# Designing an antibody Fv against the spore protein Tlp

The target is the small, acid-soluble spore protein Tlp from Bacillaceae: MDQRVNPDNRADNATHLAQHIRNTEENMQQSMETMRNTESPTIKAQIQEKNARREEAIEGMRHELADEQNQ

We start from this Fv, with each chain numbered sequentially: VH: QVQLVQSGAEVKKPGASVKVSCKASGYYFTDHILHWVRQAPGQGLEWIGYILTISGKTYYNQKFKNRVTMTRDTSTSTAYMELSRLRSEDTAVYYCARQLRDVKIVAYAMDIWGQGTTLTVSS VL: DIQMTQSPSSLSASVGDRVTITCKASQSLLNILGNNLNWYQQKPGKAPKLLIYAASYLQSGVPSRFSGSGSGTDFTLTISPVQAEDFATYYCQQDYRRPYTFGAGTKLELK

Co-folded model of the target and the binder:
């Protein structure tokens, strides 16, 4: 199968990145609330680790989105 | 009341280092990215970098690479910026600033600012 | 780096006037998430205060006489009507790509 770049793939990629950024932000905010309502140090640590990865992912996706839209 | 309170004014000689602190109160410290911005006398604003407060990961303006270090202590809700090998052109007011968090808009705007820390670098 | 050019560098106005301040980016700040441009107000001896984010969204607590418009490379902050407390310096800032950069500022003075 030919793997050539399709112009529609770049528009679809920007849409997927934007959707993923918004979904990740929402998930991170929801889990902040969950973390505040749990007593378990283990669960708090797991949520914090996940949110750390989410925040780094948002930063990376915003950077990638800038590259996609500037072409 | 949401606020950022910074450490006091500093006077340093060229070649020295400075460490500025920024203590957050009135909000959950790890919910927001923290930026550092400076302003030389009579000049505009210059972005230094930001720290992801939950992970501690940092992103610096390349102008300051190898001279700036940003850290934070989540147990005291305090961020720090250290600038080394100081020069006279580093004389400025240094601000910490909290990144806005909006449920629908992803923006790296700075909604809450510290009062500023004046750094003077002179022989 | 993205350069931000503000104009004018200063202007004089009377209370009640309509004032526009412009900001031009050296490349487009528009992506599918919107326009990555913010406006701040700064008074002497004080930290900047956020007015507008994402080109046109009014920050909480900021009076509606402030508005932002524009897209891509050209952006405008409008103050109408100007009030006595609005005499200050105004900065635009892009958050499209690191390093985030500010315009040189526009000083609004009482005529």
């Amino acid at each position: 199968m030919d793997q050539r770049v399709n112009p529609d793939n770049r528009a679809d990629n920007a849409t997927h990145l934007a959707q993923h950024i918004r979904n990740t932000e929402e998930n991170m905010q929801q889990s902040m609330e969950t973390m505040r309502n749990t007593e378990s140090p283990t669960i708090k640590a797991q949520i914090q680790e996940k949110n750390a990865r989410r925040e780094e992912a948002i930063e990376g996706m915003r950077h990638e989105l800038a590259d996609e839209q500037n072409q | 009341q949401v606020q950022l309170v910074q450490s006091g004014a500093e006077v340093k000689k060229p070649g020295a280092s400075v460490k500025v602190s920024c203590k957050a109160s009135g909000y959950y410290f790890t919910d927001h990215i923290l930026h550092w911005v400076r302003q030389a006398p009579g000049q505009g604003l210059e972005w230094i970098g930001y720290i992801l407060t939950i992970s501690g990961k940092t992103y610096y303006n390349q102008k300051f690479k190898n001279r700036v270090t940003m850290t934070r202590d989540t147990s005291t809700s305090t961020a720090y910026m250290e600038l080394s090998r100081l020069r006279s052109e580093d004389t400025a007011v240094y601000y910490c600033a909290r990144q806005l968090r909006d449920v629908k808009i992803v923006a790296y705007a700075m909604d809450i600012w510290g009062q500023g820390t004046t750094l003077t670098v002179s022989s | 780096d993205i350069q931000m050019t503000q104009s004018p560098s200063s202007l004089s106005a009377s209370v009640g006037d309509r004032v526009t301040i412009t900001c031009k980016a050296s490349q487009s700040l528009l992506n599918i998430l919107g326009n990555n441009l913010n406006w701040y107000q700064q008074k002497p001896g004080k930290a900047p205060k956020l007015l507008i984010y994402a080109a046109s969204y009014l920050q909480s607590g900021v009076p509606s006489r402030f508005s932002g418009s524009g897209s891509g490379t050209d952006f405008t902050l409008t103050i109408s009507p100007v009030q006595a407390e609005d005499f200050a310096t105004y900065y635009c800032q892009q958050d499209y790509r690191r390093p985030y950069t500010f315009g040189a500022g526009t000083k609004l003075e009482l005529k």

All structures and binding outcomes here are computed predictions, with no affinity measurements behind them.

## VH R101Y

We begin in CDR-H3 with VH R101Y, and the mutant ranks lower than the starting design. VH Arg101 forms salt bridges with the target's Glu25 and Glu55 and lies against its Gln29. Tyrosine cannot be placed reliably, but it has no positive charge to offer those glutamates, which is a likely reason for the drop. The starting design remains our parent sequence.

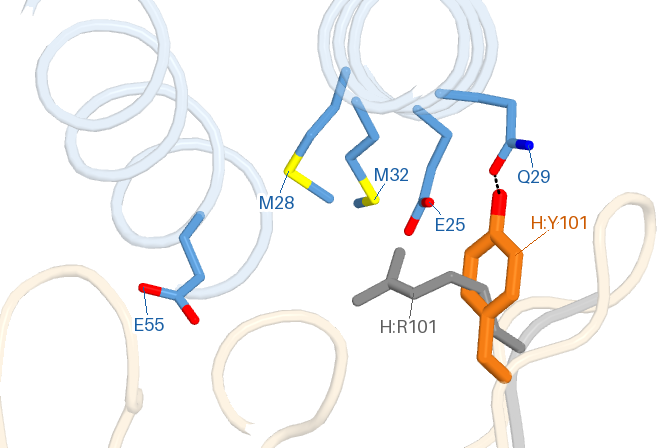
VH R101Y, with the old side chain in gray, the new one in orange, and target residues including Glu25, Gln29 and Glu55 in blue. In every panel, a dashed line is a polar contact in that particular model; the text goes by what most predictions agree on, which may be fewer bonds.

## VH Y108W

In the same loop, VH Y108W is predicted to weaken binding. VH Tyr108 rests against target Arg62, while the position of the tryptophan is uncertain. Both rings can stack on an arginine, so perhaps the larger one simply lacks room. We keep the tyrosine.

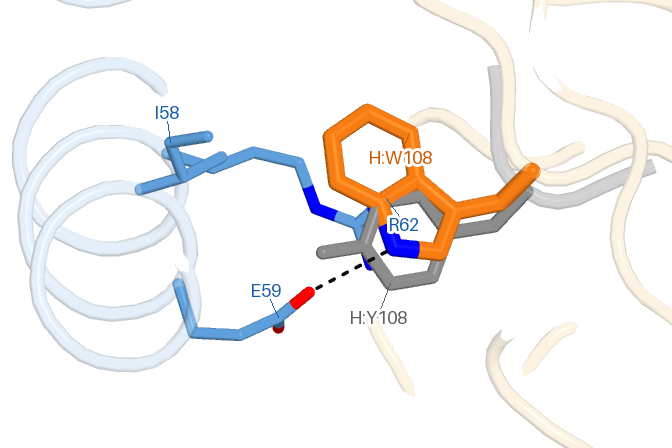
VH Y108W beside target Ile58, Glu59 and Arg62.

## VH Y59R and VH R101N

Now take VH Y59R in CDR-H2 together with VH R101N: the modelled interaction gets weaker. In the parent sequence, VH Tyr59 contacts target Glu59, and VH Arg101 pairs with target Glu25 and Glu55. Neither replacement has a dependable position. Neutral asparagine cannot form salt bridges, though we cannot divide the blame between the substitutions. Both are dropped.

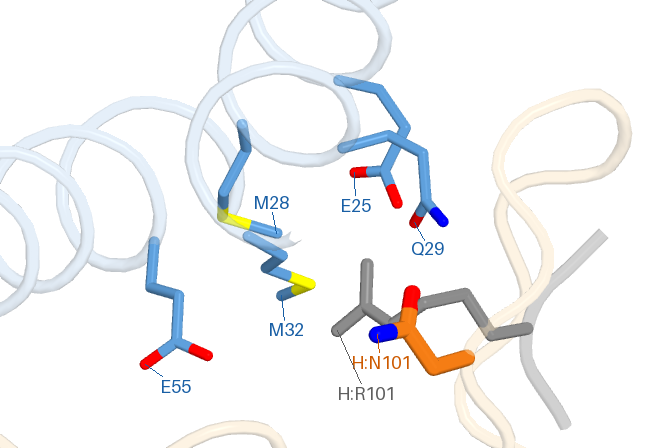
VH R101N with target Glu25, Gln29 and Glu55.

## VH I33P and VH V106P

Introducing prolines, VH I33P in CDR-H1 and VH V106P in CDR-H3, is predicted to be harmless, with about the same rank. VH Pro33 settles against target Glu55, which the isoleucine only grazes. VH Pro106 gives up valine's packing against target Ile21 and its backbone hydrogen bond to target Arg62.

Elsewhere, VH Val103 reaches target Gln29 and VL Asn36 hydrogen-bonds to target Arg62, while VL Ile32 leaves target Leu65. Gains and losses may cancel, and the parent sequence stays.

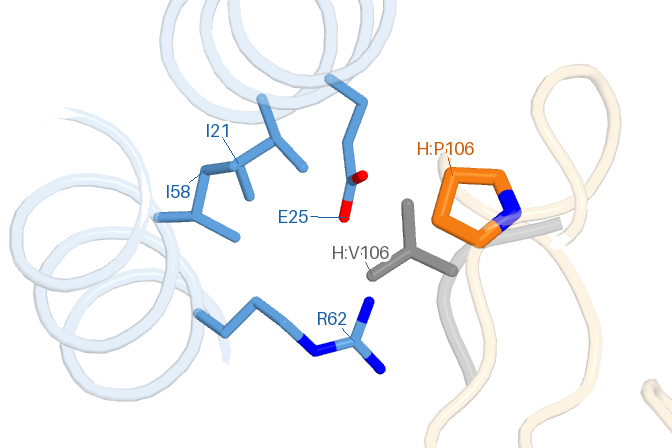
VH V106P among target Ile21, Glu25, Ile58 and Arg62.

## VH V106I

With VH V106I alone, the modelled interaction gets stronger. The valine touches target Ile21 and Arg62 and hydrogen-bonds to the latter through its backbone. Isoleucine instead lies against target Ile21 and Glu25, and the backbone bond from VH Lys104 to target Arg22 also disappears. The extra carbon may fit this stretch of helix well enough to offset those losses. This mutant becomes the parent sequence.

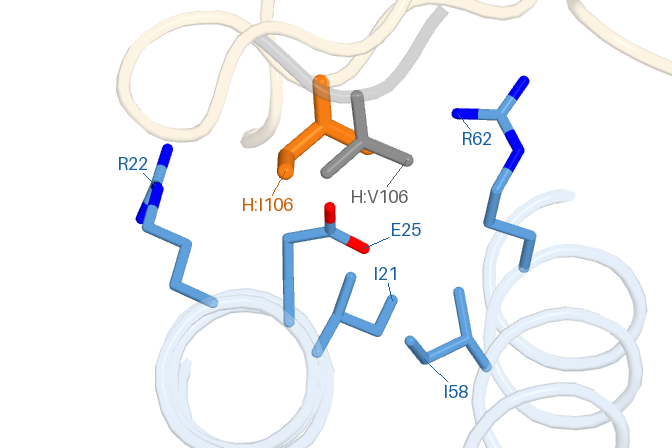
VH V106I near target Ile21, Arg22, Glu25 and Arg62.

## VH R101V and VL L33W

Combining VH R101V with VL L33W in CDR-L1 gives a mutant that ranks far lower. Beforehand, VH Arg101 has a salt bridge to target Glu25, and VL Leu33 sits against target Ala18 and Leu65. Neither new side chain can be located with confidence. Lost charge pairing, crowding of a hydrophobic patch, or both could be responsible, and we keep neither substitution.

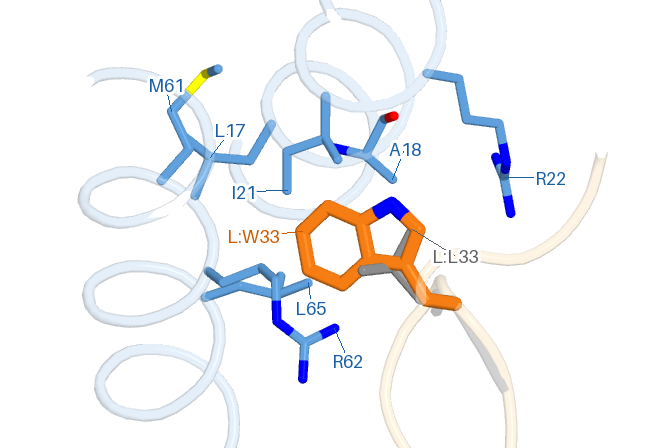
VL L33W, laid onto the parent's pose, with target Ala18, Ile21, Arg22 and Leu65.

## VH I54L

VH I54L, in CDR-H2, is predicted to be harmful. The isoleucine covers target Gln48, Asn51, Ala52 and Glu55, and its backbone hydrogen-bonds to that glutamate. Leucine loses Glu55 while retaining the rest, and VL Asn31 comes away from target Leu65. Branching close to the backbone may help set the loop's shape, and isoleucine stays.

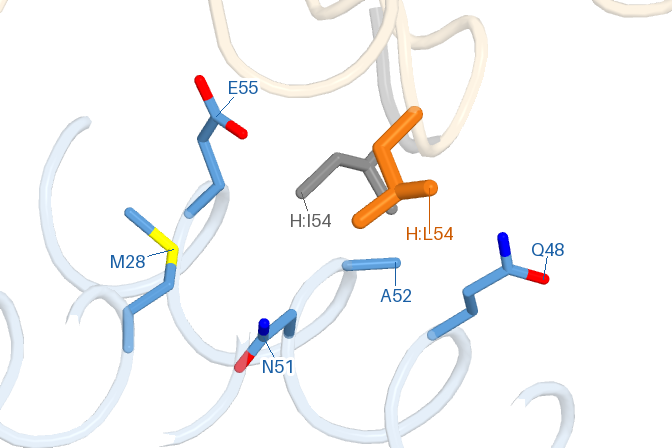
VH I54L facing target Gln48, Asn51, Ala52 and Glu55.

## VH L52M and VL G34N

Next, VH L52M in CDR-H2 and VL G34N in CDR-L1 are together predicted to strengthen binding. Methionine preserves leucine's contacts with target Glu55 and Glu56 and extends to Glu59, plausibly because a long, flexible chain can follow the helix.

VL position 34 makes no lasting target contact as either residue. However, hydrogen bonds appear from the VL Ile32 backbone to target Gln69 and from VL Tyr100 to target Arg62. We cannot credit either substitution alone, and both enter the parent sequence.

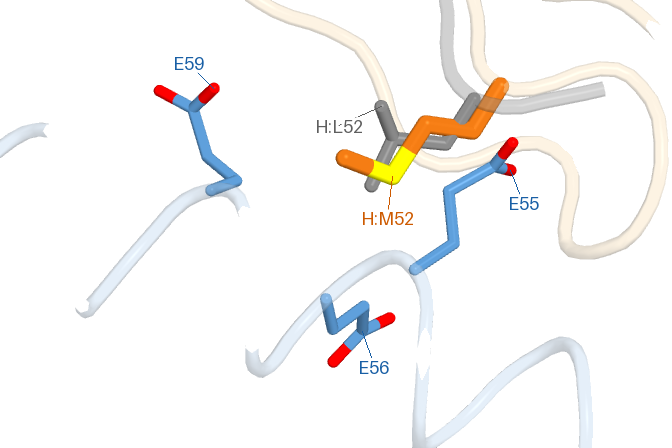
VH L52M alongside target Glu55, Glu56 and Glu59.

## VH T53P

One position along, VH T53P ranks lower. Neither threonine nor proline engages the target steadily here, so the effect is presumably indirect, perhaps through proline's restricted backbone. VH Tyr59 gains a hydrogen bond to target Glu59, but those from VL Ile32 to target Gln69 and from VL Arg97 to the backbone of target Ala66 vanish. We retain threonine.

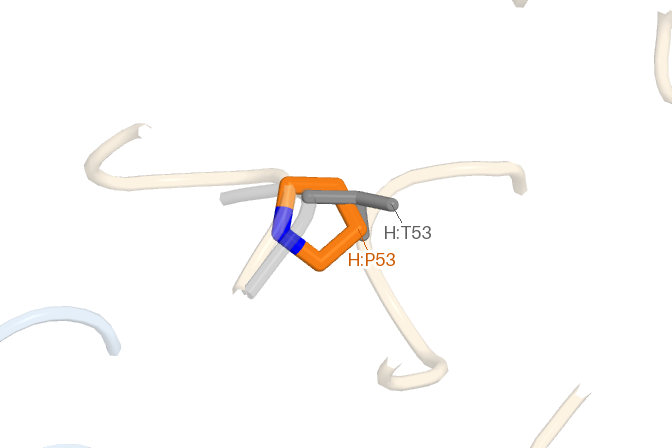
VH T53P, with no target residue near enough to draw.

## VH I106V and VL L30F

Pairing the reversion VH I106V with VL L30F in CDR-L1 is predicted to be helpful. VH Val106 still meets target Ile21 and Glu25, but lacks the contact with target Arg22 that isoleucine has in the parent. VL Phe30, like the leucine, only brushes target Gln69, and the VL Ile32 backbone loses its bond to that residue. These contacts do not explain the gain. We carry both substitutions forward.

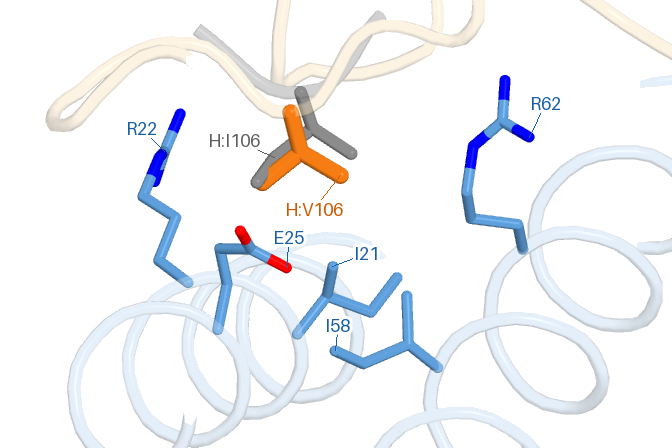
VH I106V with target Ile21, Arg22, Glu25 and Arg62.

## VH R101T and VL R98H

When VH R101T is joined by VL R98H in CDR-L3, the modelled interaction gets much weaker. VH Arg101 bridges to target Glu25 and Glu55 and lies along Gln29 and Met32, whereas threonine scarcely reaches Gln29. Likewise, the salt bridge from VL Arg98 to target Glu59 dwindles to a glancing contact with histidine. VH Thr30 also loses its hydrogen bond to target Gln48.

Removing positive charge opposite an acidic surface probably explains this, although each arginine's share is unknown. Both arginines stay.

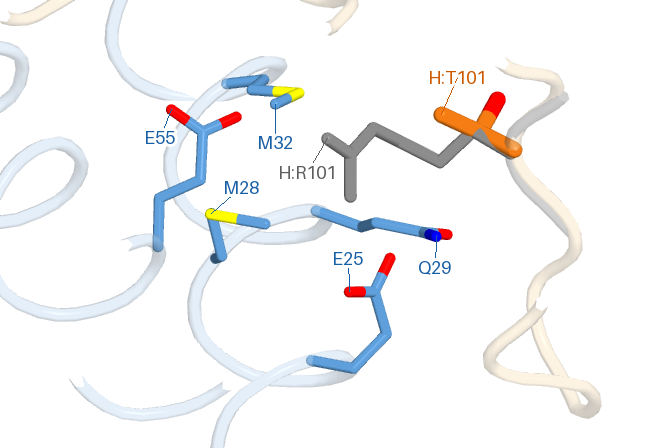
VH R101T opposite target Glu25, Gln29, Met32 and Glu55.

## VH M52Y and VL R97M

The mutant carrying VH M52Y and, in CDR-L3, VL R97M ranks far below the parent sequence. VH Tyr52 adds a hydrogen bond to target Glu59 but loses methionine's contact with Glu56. VL Met97 forfeits arginine's salt bridge to target Asp67 and only skims Ala66 and Asn70.

VL Tyr96 gains a hydrogen bond to target Asn70, while VH Thr30 and VH Ile33 let go of target Gln48 and Glu55, respectively. The bulky ring or the missing charge could outweigh the new bonds, and we discard the pair.

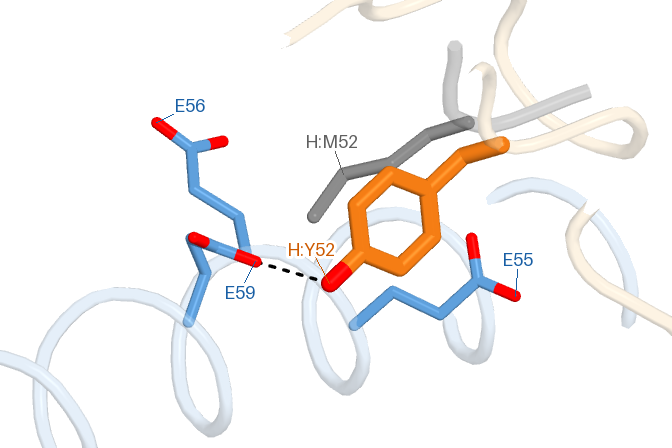
VH M52Y next to target Glu55, Glu56 and Glu59.

## VL F30L

Restoring leucine with VL F30L is predicted to weaken binding. Either residue makes only marginal contact with target Gln69. With leucine, VL Ile32 picks up target Thr15, but VL Tyr100 loses its hydrogen bond to target Arg62. This mutant isolates VL position 30, so phenylalanine itself earns credit in this background, possibly for supporting neighbouring loops. It remains in the parent sequence.

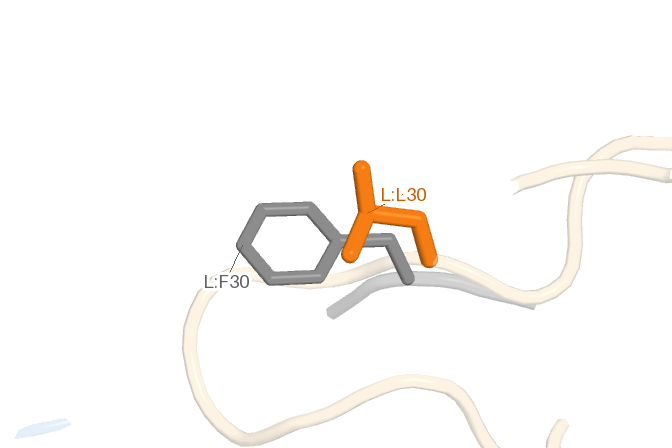
VL F30L, with no target residue within drawing distance.

## VL N31T

Next door, VL N31T leaves the ranking essentially unchanged. Asparagine and threonine both lean on target Leu65, suggesting that either small polar side chain will serve. VL Ile32 trades its packing against target Ala14 and Ala18 for a backbone hydrogen bond to Gln69, and VL Arg97 stops packing against target Ala66. We stay with asparagine.

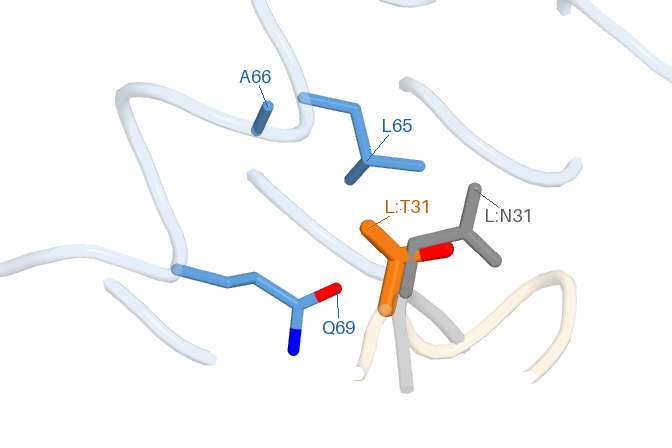
VL N31T beside target Leu65, Ala66 and Gln69.

## VH T53K

Back in CDR-H2, VH T53K is predicted to be harmful. Threonine hardly meets target Glu55, while lysine bonds to it through the backbone and reaches target Met28. The backbones of VH Ile54 and VH Ser55 also bond to that glutamate.

Against this, VH Thr30, Ile33 and Met52 lose contacts with target Gln48, Glu55 and Glu56, respectively. The loop may rearrange at its neighbours' expense, though the contacts alone do not settle why the balance is unfavourable. Threonine stays.

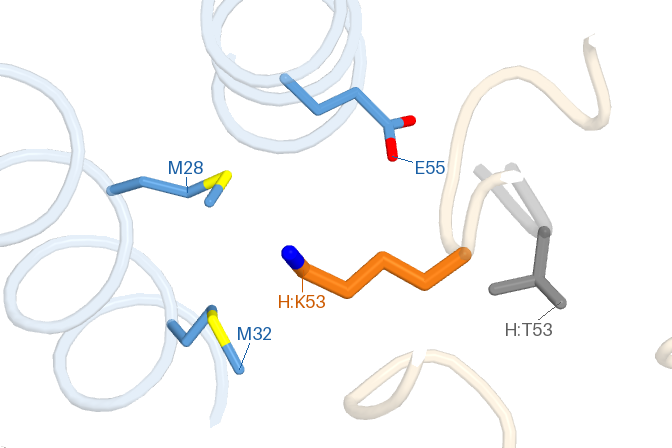
VH T53K with target Met28, Met32 and Glu55.

## VH L52M, VL L30F and VL G34N together

The best design overall carries these three substitutions, with VH position 106 back at valine. It ranks far higher than the start, and its interface is predicted with confidence.

Here is its sequence: VH: QVQLVQSGAEVKKPGASVKVSCKASGYYFTDHILHWVRQAPGQGLEWIGYIMTISGKTYYNQKFKNRVTMTRDTSTSTAYMELSRLRSEDTAVYYCARQLRDVKIVAYAMDIWGQGTTLTVSS VL: DIQMTQSPSSLSASVGDRVTITCKASQSLFNILNNNLNWYQQKPGKAPKLLIYAASYLQSGVPSRFSGSGSGTDFTLTISPVQAEDFATYYCQQDYRRPYTFGAGTKLELK

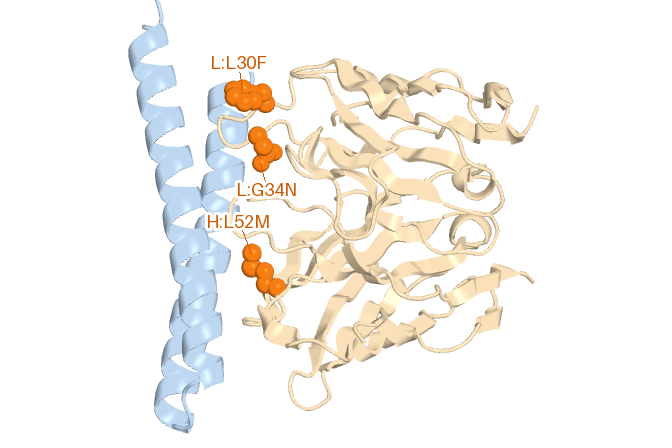
The whole final complex, with the target pale blue, the binder pale orange, and side chains that differ from the start as orange spheres.

So what does Tlp want from a binder? The predictions favor positive charge facing its acidic helices: VH Arg101 at target Glu25 and Glu55, VL Arg98 at target Glu59, and VL Arg97 at target Asp67. Every mutant lacking one of these arginines ranks lower, although only VH Arg101 is replaced on its own.

Around them, the predictions favor moderately sized hydrophobic side chains: VH Met52 along target Glu55, Glu56 and Glu59, VH Ile54 at target Asn51 and Ala52, and valine or isoleucine at VH position 106 by target Ile21. VL Ile32 and Leu33 cover the patch around target Ala18. Tyrosines at VH position 108 and VL position 100 engage target Arg62, and VL Phe30 appears to help indirectly.

The models argue against removing those arginines, enlarging VH Tyr108 to tryptophan, changing VH Ile54 to leucine, or putting proline or lysine at VH position 53. A new hydrogen bond is no guarantee of stronger predicted binding, so always ask what the surrounding residues give up for it.